User: The target is a cold-shock protein from Stenotrophomonas: MADTGLFLLSDVFGQEDDSGRLLQVTQVVCRCLECSCRFTGRPNEGLIDLPGGAILSCPKCPNRQAISLARFADFLQKNV

The starting design is an antibody Fv: VH: EVKLLESGGGLVQPGGSQKLSCAASGFTFSSHQMSWVRQAPGKGLEWIGEISPGGSTTNYTPSLKDKFIISRDNAKNTLYLQMSKVRSEDTALYYCAREDYKGMDYWGQGTTLTVSS VL: DIVMTQAAFSNPVTLGTSASISCRSSKSITLSNGIAVLYWYLQKPGQSPQLLIYQGSKRASGVPDRFSSSGSGTDFTLRISRVEAEDVGVYYCAQDLQNYLTFGGGTKLEIK

A model of the two together, with the target as the first chain:
């Protein structure tokens, strides 16, 4: 698991290019560190796609965080 | 005011299939994650799994994965548990529960599934 | 898997005295912010389970303040001051650190 300061990430899924480079995050399994809510961030349910990253948004409280693709990729290398 | 009522239990043959229902009222069903928990006679509680408010994400106890399918119909305020290839060890009282950030804060009274030996 | 371990029975207690119920997890269930993802549920005879404690120590709505929970890491204790006859039942600890929940085996509270 990886701690972003606002969320605890358990798993990350996304689309990769032919070289294995992460292009887009499509799913994040996580826990909100403000209210302890467990959720899976998906398009339309707690994950908002951005150029070069995504916003992770807790469904139960106002907690949210913009996280770069580079930070998600670093998680995948170190926590898989 | 919050009410959860399970149904669909009864006597079933080994190897059969069964679908349990949980009718919800007294709250905005589509805003809550829901879970199933079972309790074999004389045994403790066993969490089966959960489903997200929109129905897009399900999580299961790993050893029970592929045996159960949790679904929901938000238009009917109903939660479902589909079981396949039931065995005698599936005999239990099956509860549905509402989830909140505080845990499973409301539980139904359960429905009994009995798998004949 | 994170295993939650409880003794099947508490030491019997006299009405009006205190009881303690222990729960141990096989791994730490305390988050980086210091909050444990530990729950306590009570199942009274013939009834559905009810939530008592969440986030390691917070009482659920309507739960009397004579119920308290403490501990961190892997060792947790539910304490019931001034035990009443209504407190009889099976107490389950649970955790949900991962994307699934595990219950302890339950501890039956006995009155002398």
């Amino acid at each position: 698991m990886a701690d972003t300061g606002l969320f605890l990430l358990s798993d990350v899924f996304g689309q990769e290019d032919d070289s294995g480079r992460l292009l887009q995050v499509t799913q994040v399994v996580c826990r909100c560190l403000e209210c302890s809510c467990r959720f899976t961030g998906r398009p339309n349910e707690g994950l908002i796609d951005l150029p070069g990253g995504a916003i992770l948004s807790c469904p139960k409280c106002p907690n949210r965080q913009a996280i770069s693709l580079a930070r998600f990729a670093d998680f995948l290398q170190k926590n898989v | 005011e919050v009410k959860l009522l399970e149904s669909g239990g009864g006597l079933v043959q080994p190897g059969g299939s069964q679908k349990l229902s949980c009718a919800a009222s007294g709250f905005t069903f589509s805003s809550h994650q829901m879970s199933w928990v079972r309790q074999a006679p004389g045994k403790g509680l066993e969490w089966i799994g959960e489903i997200s408010p929109g129905g897009s994400t399900t999580n299961y106890t790993p050893s029970l994965k592929d045996k159960f399918i949790i679904s929901r119909d938000n238009a009917k305020n109903t939660l479902y548990l589909q079981m396949s290839k039931v065995r005698s060890e599936d005999t239990a009282l099956y509860y549905c529960a509402r989830e909140d950030y505080k845990g499973m804060d409301y539980w139904g009274q359960g429905t009994t599934l009995t798998v004949s030996s | 898997d994170i295993v939650m371990t409880q003794a099947a029975f508490s030491n019997p207690v006299t009405l009006g005295t205190s009881a303690s119920i222990s729960c141990r997890s096989s791994k730490s269930i305390t988050l980086s912010n210091g909050i444990a993802v530990l729950y306590w549920y009570l199942q009274k005879p013939g009834q559905s389970p009810q939530l008592l404690i969440y986030q390691g120590s917070k009482r659920a709505s309507g739960v009397p303040d004579r119920f308290s929970s403490s501990g961190s890491g892997t060792d947790f204790t539910l304490r019931i001051s001034r035990v009443e006859a209504e407190d009889v039942g099976v107490y389950y600890c649970a955790q949900d650190l991962q994307n699934y929940l595990t219950f302890g085996g339950g501890t039956k509270l006995e009155i002398k």

How does it sit on the target?

Model: Every structure and binding effect here is computed, not measured. HC and LC mark the binder's heavy and light chains, each numbered sequentially.

LC D96 forms salt bridges with target R31 and R38, and HC E50 also pairs with R38. CDR-H2 hydrogen-bonds to target R42 and E45, CDR-L1 lies against target R31 and L33, and LC Q55 reaches the backbone of target C35.

User: HC S31 in CDR-H1 grazes target K60. Rate S31->R as positive, negative, or null for affinity.

Model: Null, by prediction, so the parent sequence stays. Arginine also only grazes K60, probably too peripheral a contact to matter.

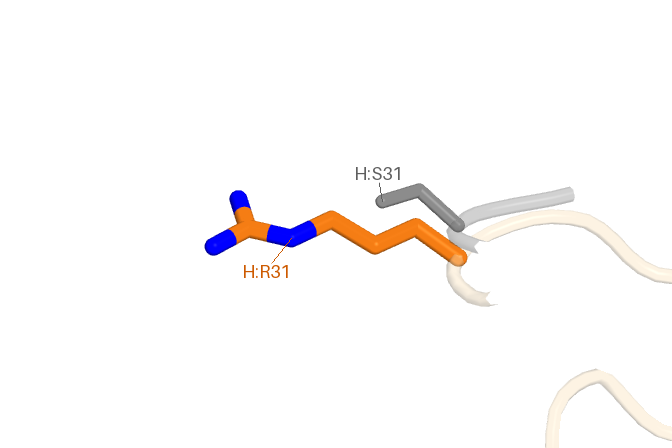
HC S31->R, with the old side chain gray and the new one orange; target residues, blue in close-ups, are too distant to appear here. These views use one predicted model apiece and draw its polar contacts as dashes; the text follows the consensus of the predictions, so the two can differ.

User: LC L97 in CDR-L3 rests against target M1. Estimate whether L97->G improves, impairs, or maintains binding.

Model: It likely maintains predicted binding and is not kept. Glycine gives up M1 and skims target R31, while a backbone hydrogen bond to target R38 passes from LC D96 to LC Q98. The leucine side chain seems dispensable.

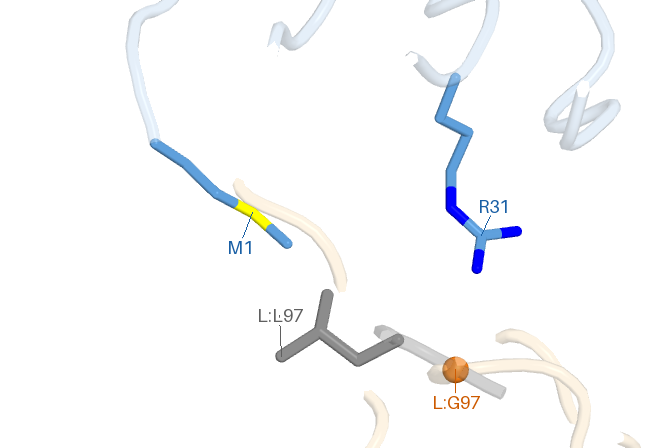
LC L97->G with target M1 and R31.

User: LC D96 in CDR-L3 holds target R31 and R38 through salt bridges and backbone hydrogen bonds. Say what D96->W does to the interaction.

Model: It greatly loosens the modelled interaction, and the aspartate stays. The mutant cannot be placed reliably, so its contacts are unknown. Presumably a bulky, neutral ring cannot replace a small acid shared by two arginines.

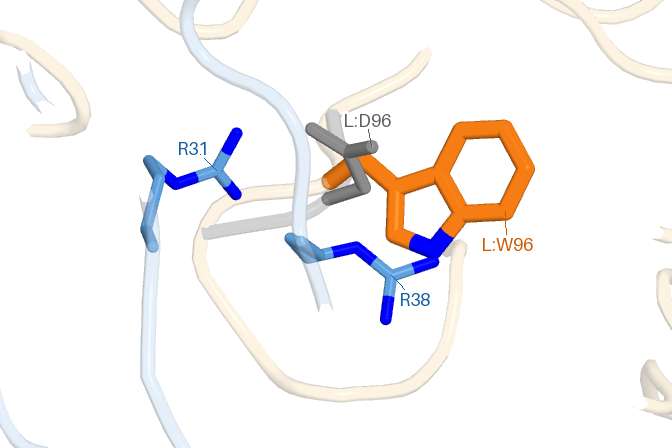
LC D96->W, overlaid on the parent's pose, with target R31 and R38.

User: HC Y101 in CDR-H3 brushes target C35. Does Y101->N make this a weaker binder?

Model: No, a stronger one is predicted, and it becomes the parent sequence. Asparagine settles against target C35 and K60, suggesting that a compact polar side chain fits between these loops better than an aromatic ring.

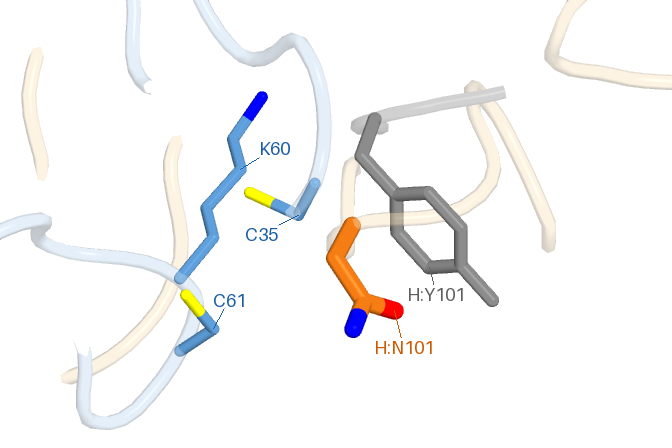
HC Y101->N with target C35, K60 and C61.

User: HC T57 in CDR-H2 lies against target T40 and hydrogen-bonds to target R42. How do you rate T57->L for affinity?

Model: Negative, as computed, so threonine stays. Leucine keeps the T40 contact but loses the R42 bond, and HC S52, G54 and S56 lose bonds to target E45. Gains elsewhere, including a salt bridge from HC E99 to target R38, apparently fall short. The threonine hydroxyl may help seat the whole loop.

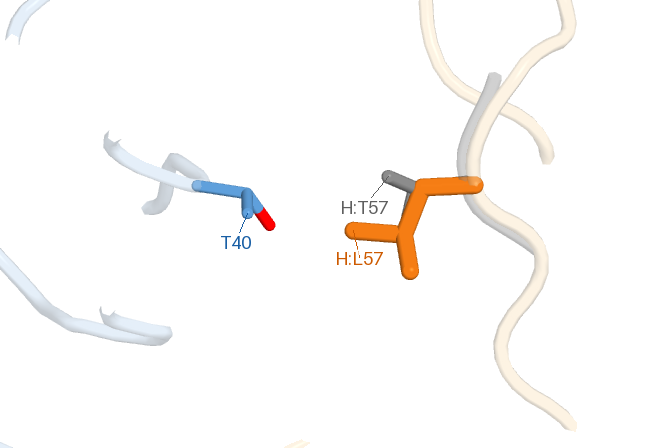
HC T57->L with target T40, the parent overlaid on the mutant's pose.

User: LC Y100 in CDR-L3 has only marginal contact with target R38. Does Y100->W improve, impair, or maintain binding?

Model: It is expected to improve binding, and it joins HC N101 in the parent sequence. Tryptophan itself still hardly meets R38. However, backbone hydrogen bonds appear from LC N99 to target R38 and from HC S56 to target R42, and LC Q55 closes against target C35. The benefit may be indirect, with the larger ring adjusting how the loops sit.

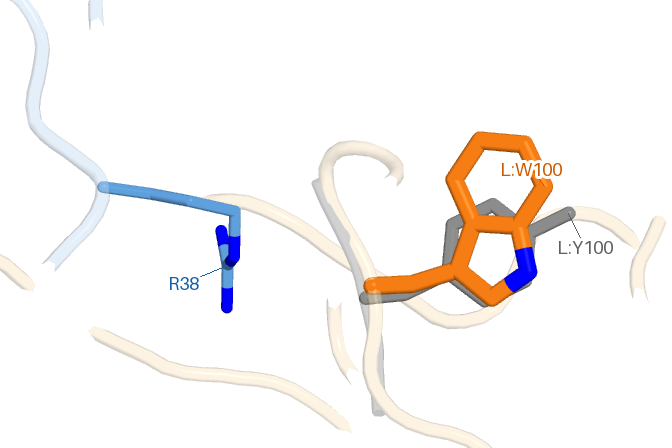
LC Y100->W with target R38.

User: HC E50 in CDR-H2 forms a salt bridge with target R38. What does E50->D do to the interaction?

Model: It loosens the predicted interaction and is dropped. Aspartate keeps the bridge and CDR-H3 gains contacts, but HC S52, G54 and S56 lose hydrogen bonds to target E45. Reaching R38 with a shorter side chain may pull CDR-H2 out of position.

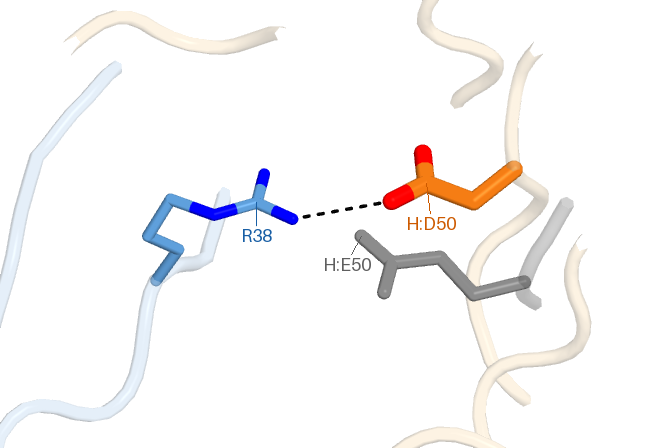
HC E50->D with target R38.

User: LC V37 in CDR-L1 leans on target R31. Does V37->Y weaken binding?

Model: Yes, the mutant is predicted to be much weaker, so valine stays. Tyrosine still meets R31 and adds packing and a hydrogen bond with target S36, but the pose shifts and CDR-H2 loses bonds to target E45. The ring probably needs more room than this spot offers.

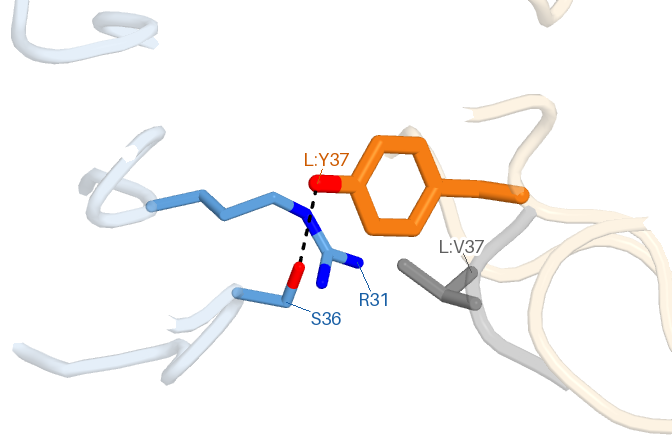
LC V37->Y with target R31 and S36.

User: LC N33 in CDR-L1 hydrogen-bonds to the backbone of target L33. Rate N33->M for affinity.

Model: Strongly negative in the prediction, leaving the parent sequence unchanged. Methionine trades that bond for packing against L33. Elsewhere, HC S56 loses its backbone bond to target E45, HC E99 its salt bridge to target K60, and LC Q55 its bond to the backbone of target E34. A longer, nonpolar side chain may disturb the wider fit.

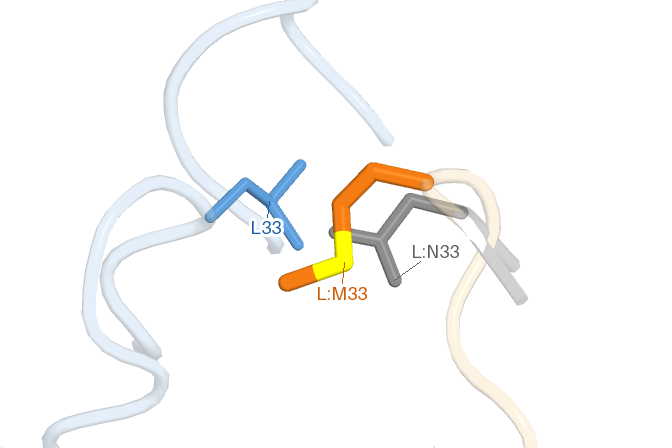
LC N33->M with target L33.

User: HC G54 in CDR-H2 makes a backbone hydrogen bond to target E45. Estimate the effect of G54->L.

Model: It likely improves binding, as modelled, and is carried into the parent sequence. Leucine preserves the backbone bond and also lies against E45. It plausibly fills space that glycine leaves empty, adding contact without displacing the loop.

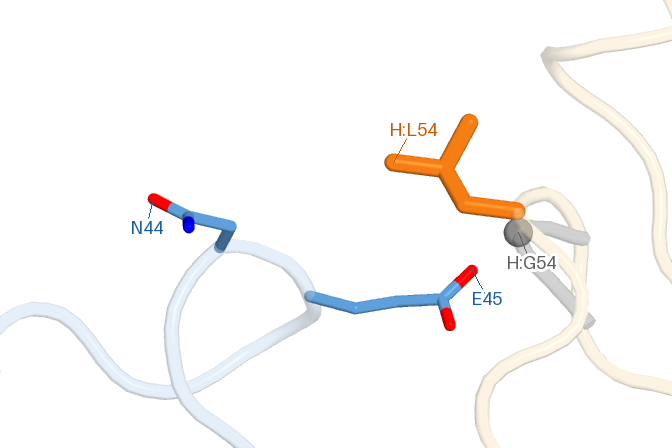
HC G54->L with target N44 and E45.

User: LC S32 in CDR-L1 has no consistent target contact in this parent. Say what S32->T does.

Model: Nothing notable; the computed interaction holds, and serine stays. Threonine just brushes target D3, so its extra methyl group seems to have little to engage.

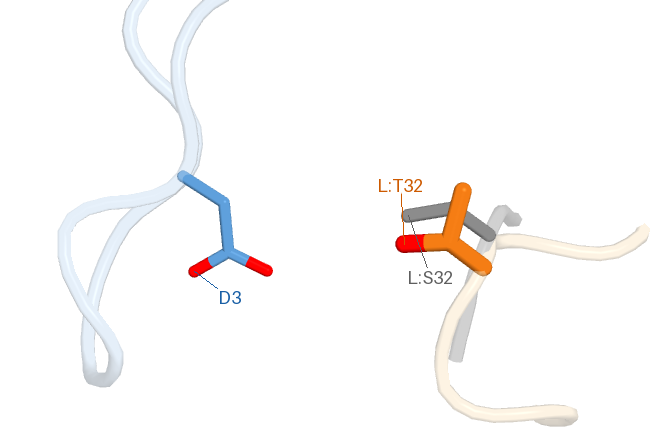
LC S32->T with target D3.

User: HC E99 in CDR-H3 forms a salt bridge with target K60. Does E99->R make the binder weaker?

Model: Yes, far weaker by prediction, and the mutant is set aside. The bridge disappears, and arginine puts a positive charge near target R38. HC Q33 also comes away from K60, and LC Q55 loses its packing against target C35. Exchanging attraction for repulsion probably outweighs the hydrogen bonds gained in CDR-H1 and CDR-L1.

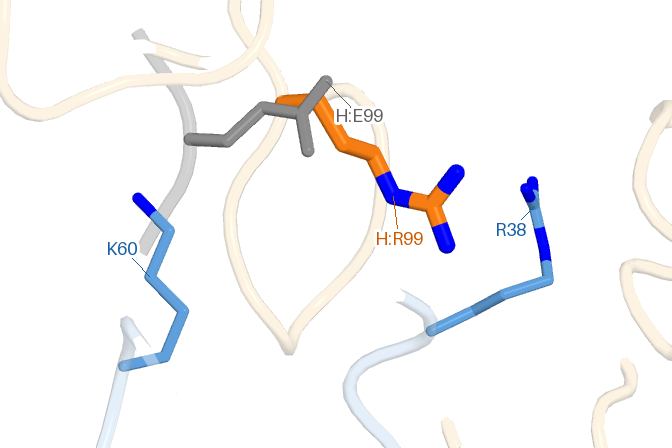
HC E99->R with target R38 and K60.

User: HC N101 in CDR-H3 sits against target C35 and K60. Is N101->D positive, negative, or null?

Model: Most likely null for predicted affinity, so asparagine remains. Aspartate touches the same residues without forming a salt bridge to K60. Since both fare better than tyrosine, compact shape seems to matter more here than charge.

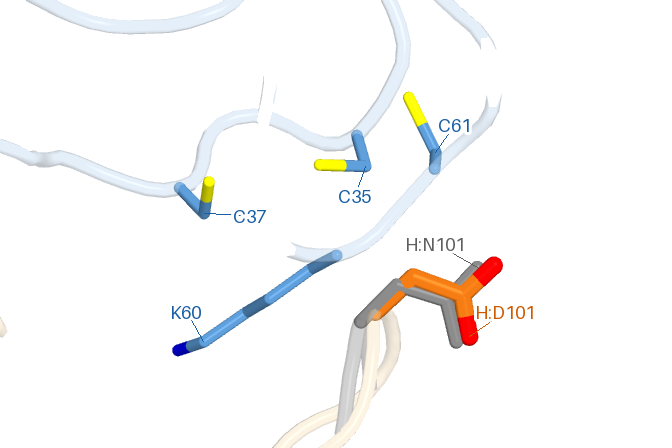
HC N101->D with target C35, C37, K60 and C61.

User: HC E50 pairs with target R38 in this parent too. Estimate whether E50->Q improves, impairs, or maintains binding.

Model: It is expected to impair binding severely, and glutamate stays. Glutamine offers R38 a hydrogen bond in place of the salt bridge. HC Q33 moves from target K60 to the R38 backbone, and HC E99 loses its bridge to K60. Aspartate keeps the charge and glutamine the length, so the position appears to need both.

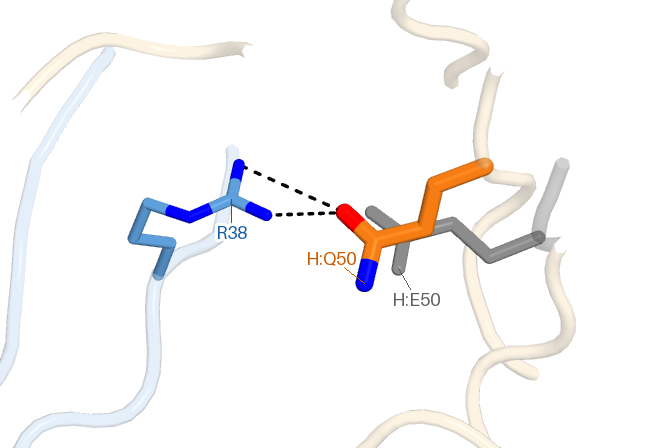
HC E50->Q with target R38.

User: HC S52 in CDR-H2 hydrogen-bonds to target E45. What does S52->N do to the interaction?

Model: It loosens the modelled interaction and is not adopted. Asparagine still bonds to E45, but HC L54 and S56 lose their backbone bonds to it, although CDR-L1 gains hydrogen bonds. The longer side chain may hold E45 away from the loop's backbone.

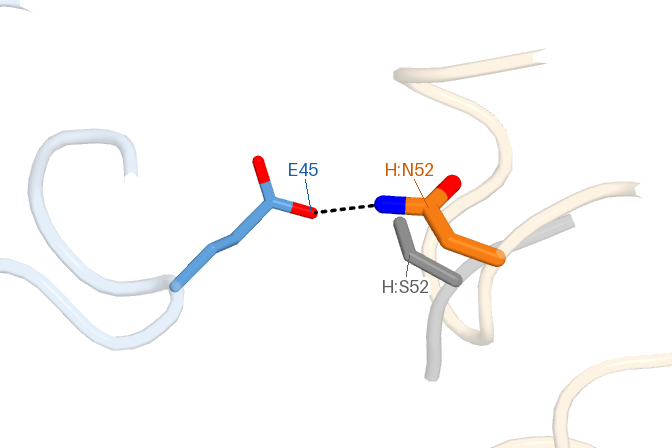
HC S52->N with target E45.

User: In the current parent, LC N33 only skims target L33. Does N33->M weaken binding in this setting?

Model: Yes, predicted binding is again far weaker, and asparagine stays. Methionine presses against L33, while LC Q55 loses its packing against target C35. This parent has no LC N33 hydrogen bond to lose, so size or polarity may be the issue, though the contacts do not explain so large a drop.

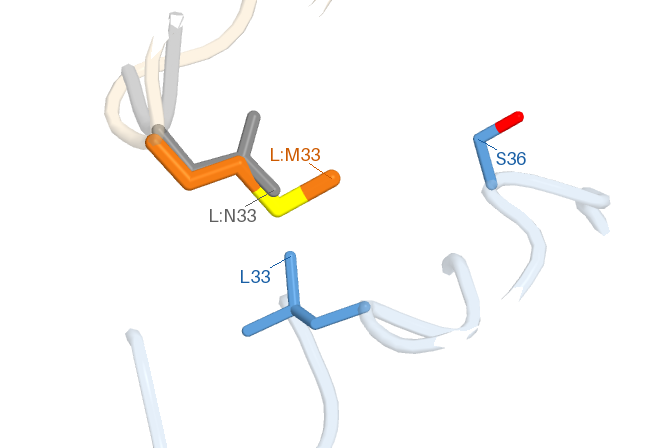
LC N33->M with target L33 and S36.

User: Which design comes out best overall?

Model: The one combining the substitutions HC Y101->N, LC Y100->W and HC G54->L: VH: EVKLLESGGGLVQPGGSQKLSCAASGFTFSSHQMSWVRQAPGKGLEWIGEISPLGSTTNYTPSLKDKFIISRDNAKNTLYLQMSKVRSEDTALYYCAREDNKGMDYWGQGTTLTVSS VL: DIVMTQAAFSNPVTLGTSASISCRSSKSITLSNGIAVLYWYLQKPGQSPQLLIYQGSKRASGVPDRFSSSGSGTDFTLRISRVEAEDVGVYYCAQDLQNWLTFGGGTKLEIK

It is predicted to bind far better than the starting design, and its interface is modelled with confidence.

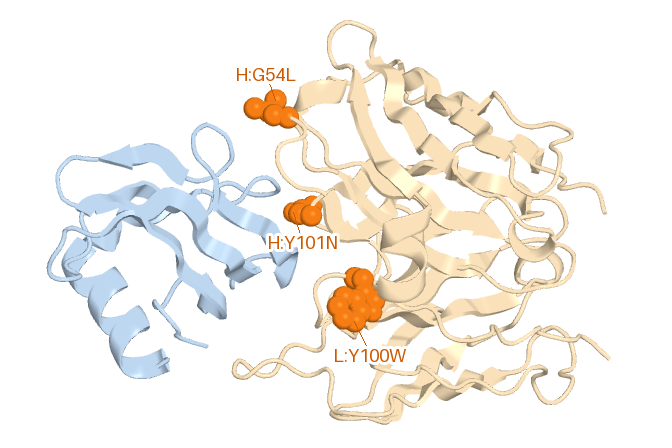
The whole final complex, with the target pale blue, the binder pale orange and the side chains that differ from the start as orange spheres.

User: What does this target want from a binder?

Model: The predictions favor acids facing its basic residues: LC D96 at target R31 and R38, a full-length glutamate at HC 50 for R38, and HC E99 at target K60.

They also favor a CDR-H2 that sits closely around target R42 and E45, with small hydroxyl side chains at HC 52, 56 and 57 and leucine at HC 54 for added packing. Compact residues suit the rest: asparagine or aspartate at HC 101, asparagine at LC 33 and valine at LC 37. Tryptophan at LC 100 seems to help indirectly, while HC 31, LC 32 and LC 97 tolerate the substitutions tried.

The predictions argue against removing or reversing those negative charges, adding bulk at LC 33 or LC 37, and gaining a local contact at the cost of the hydrogen bonds around target E45.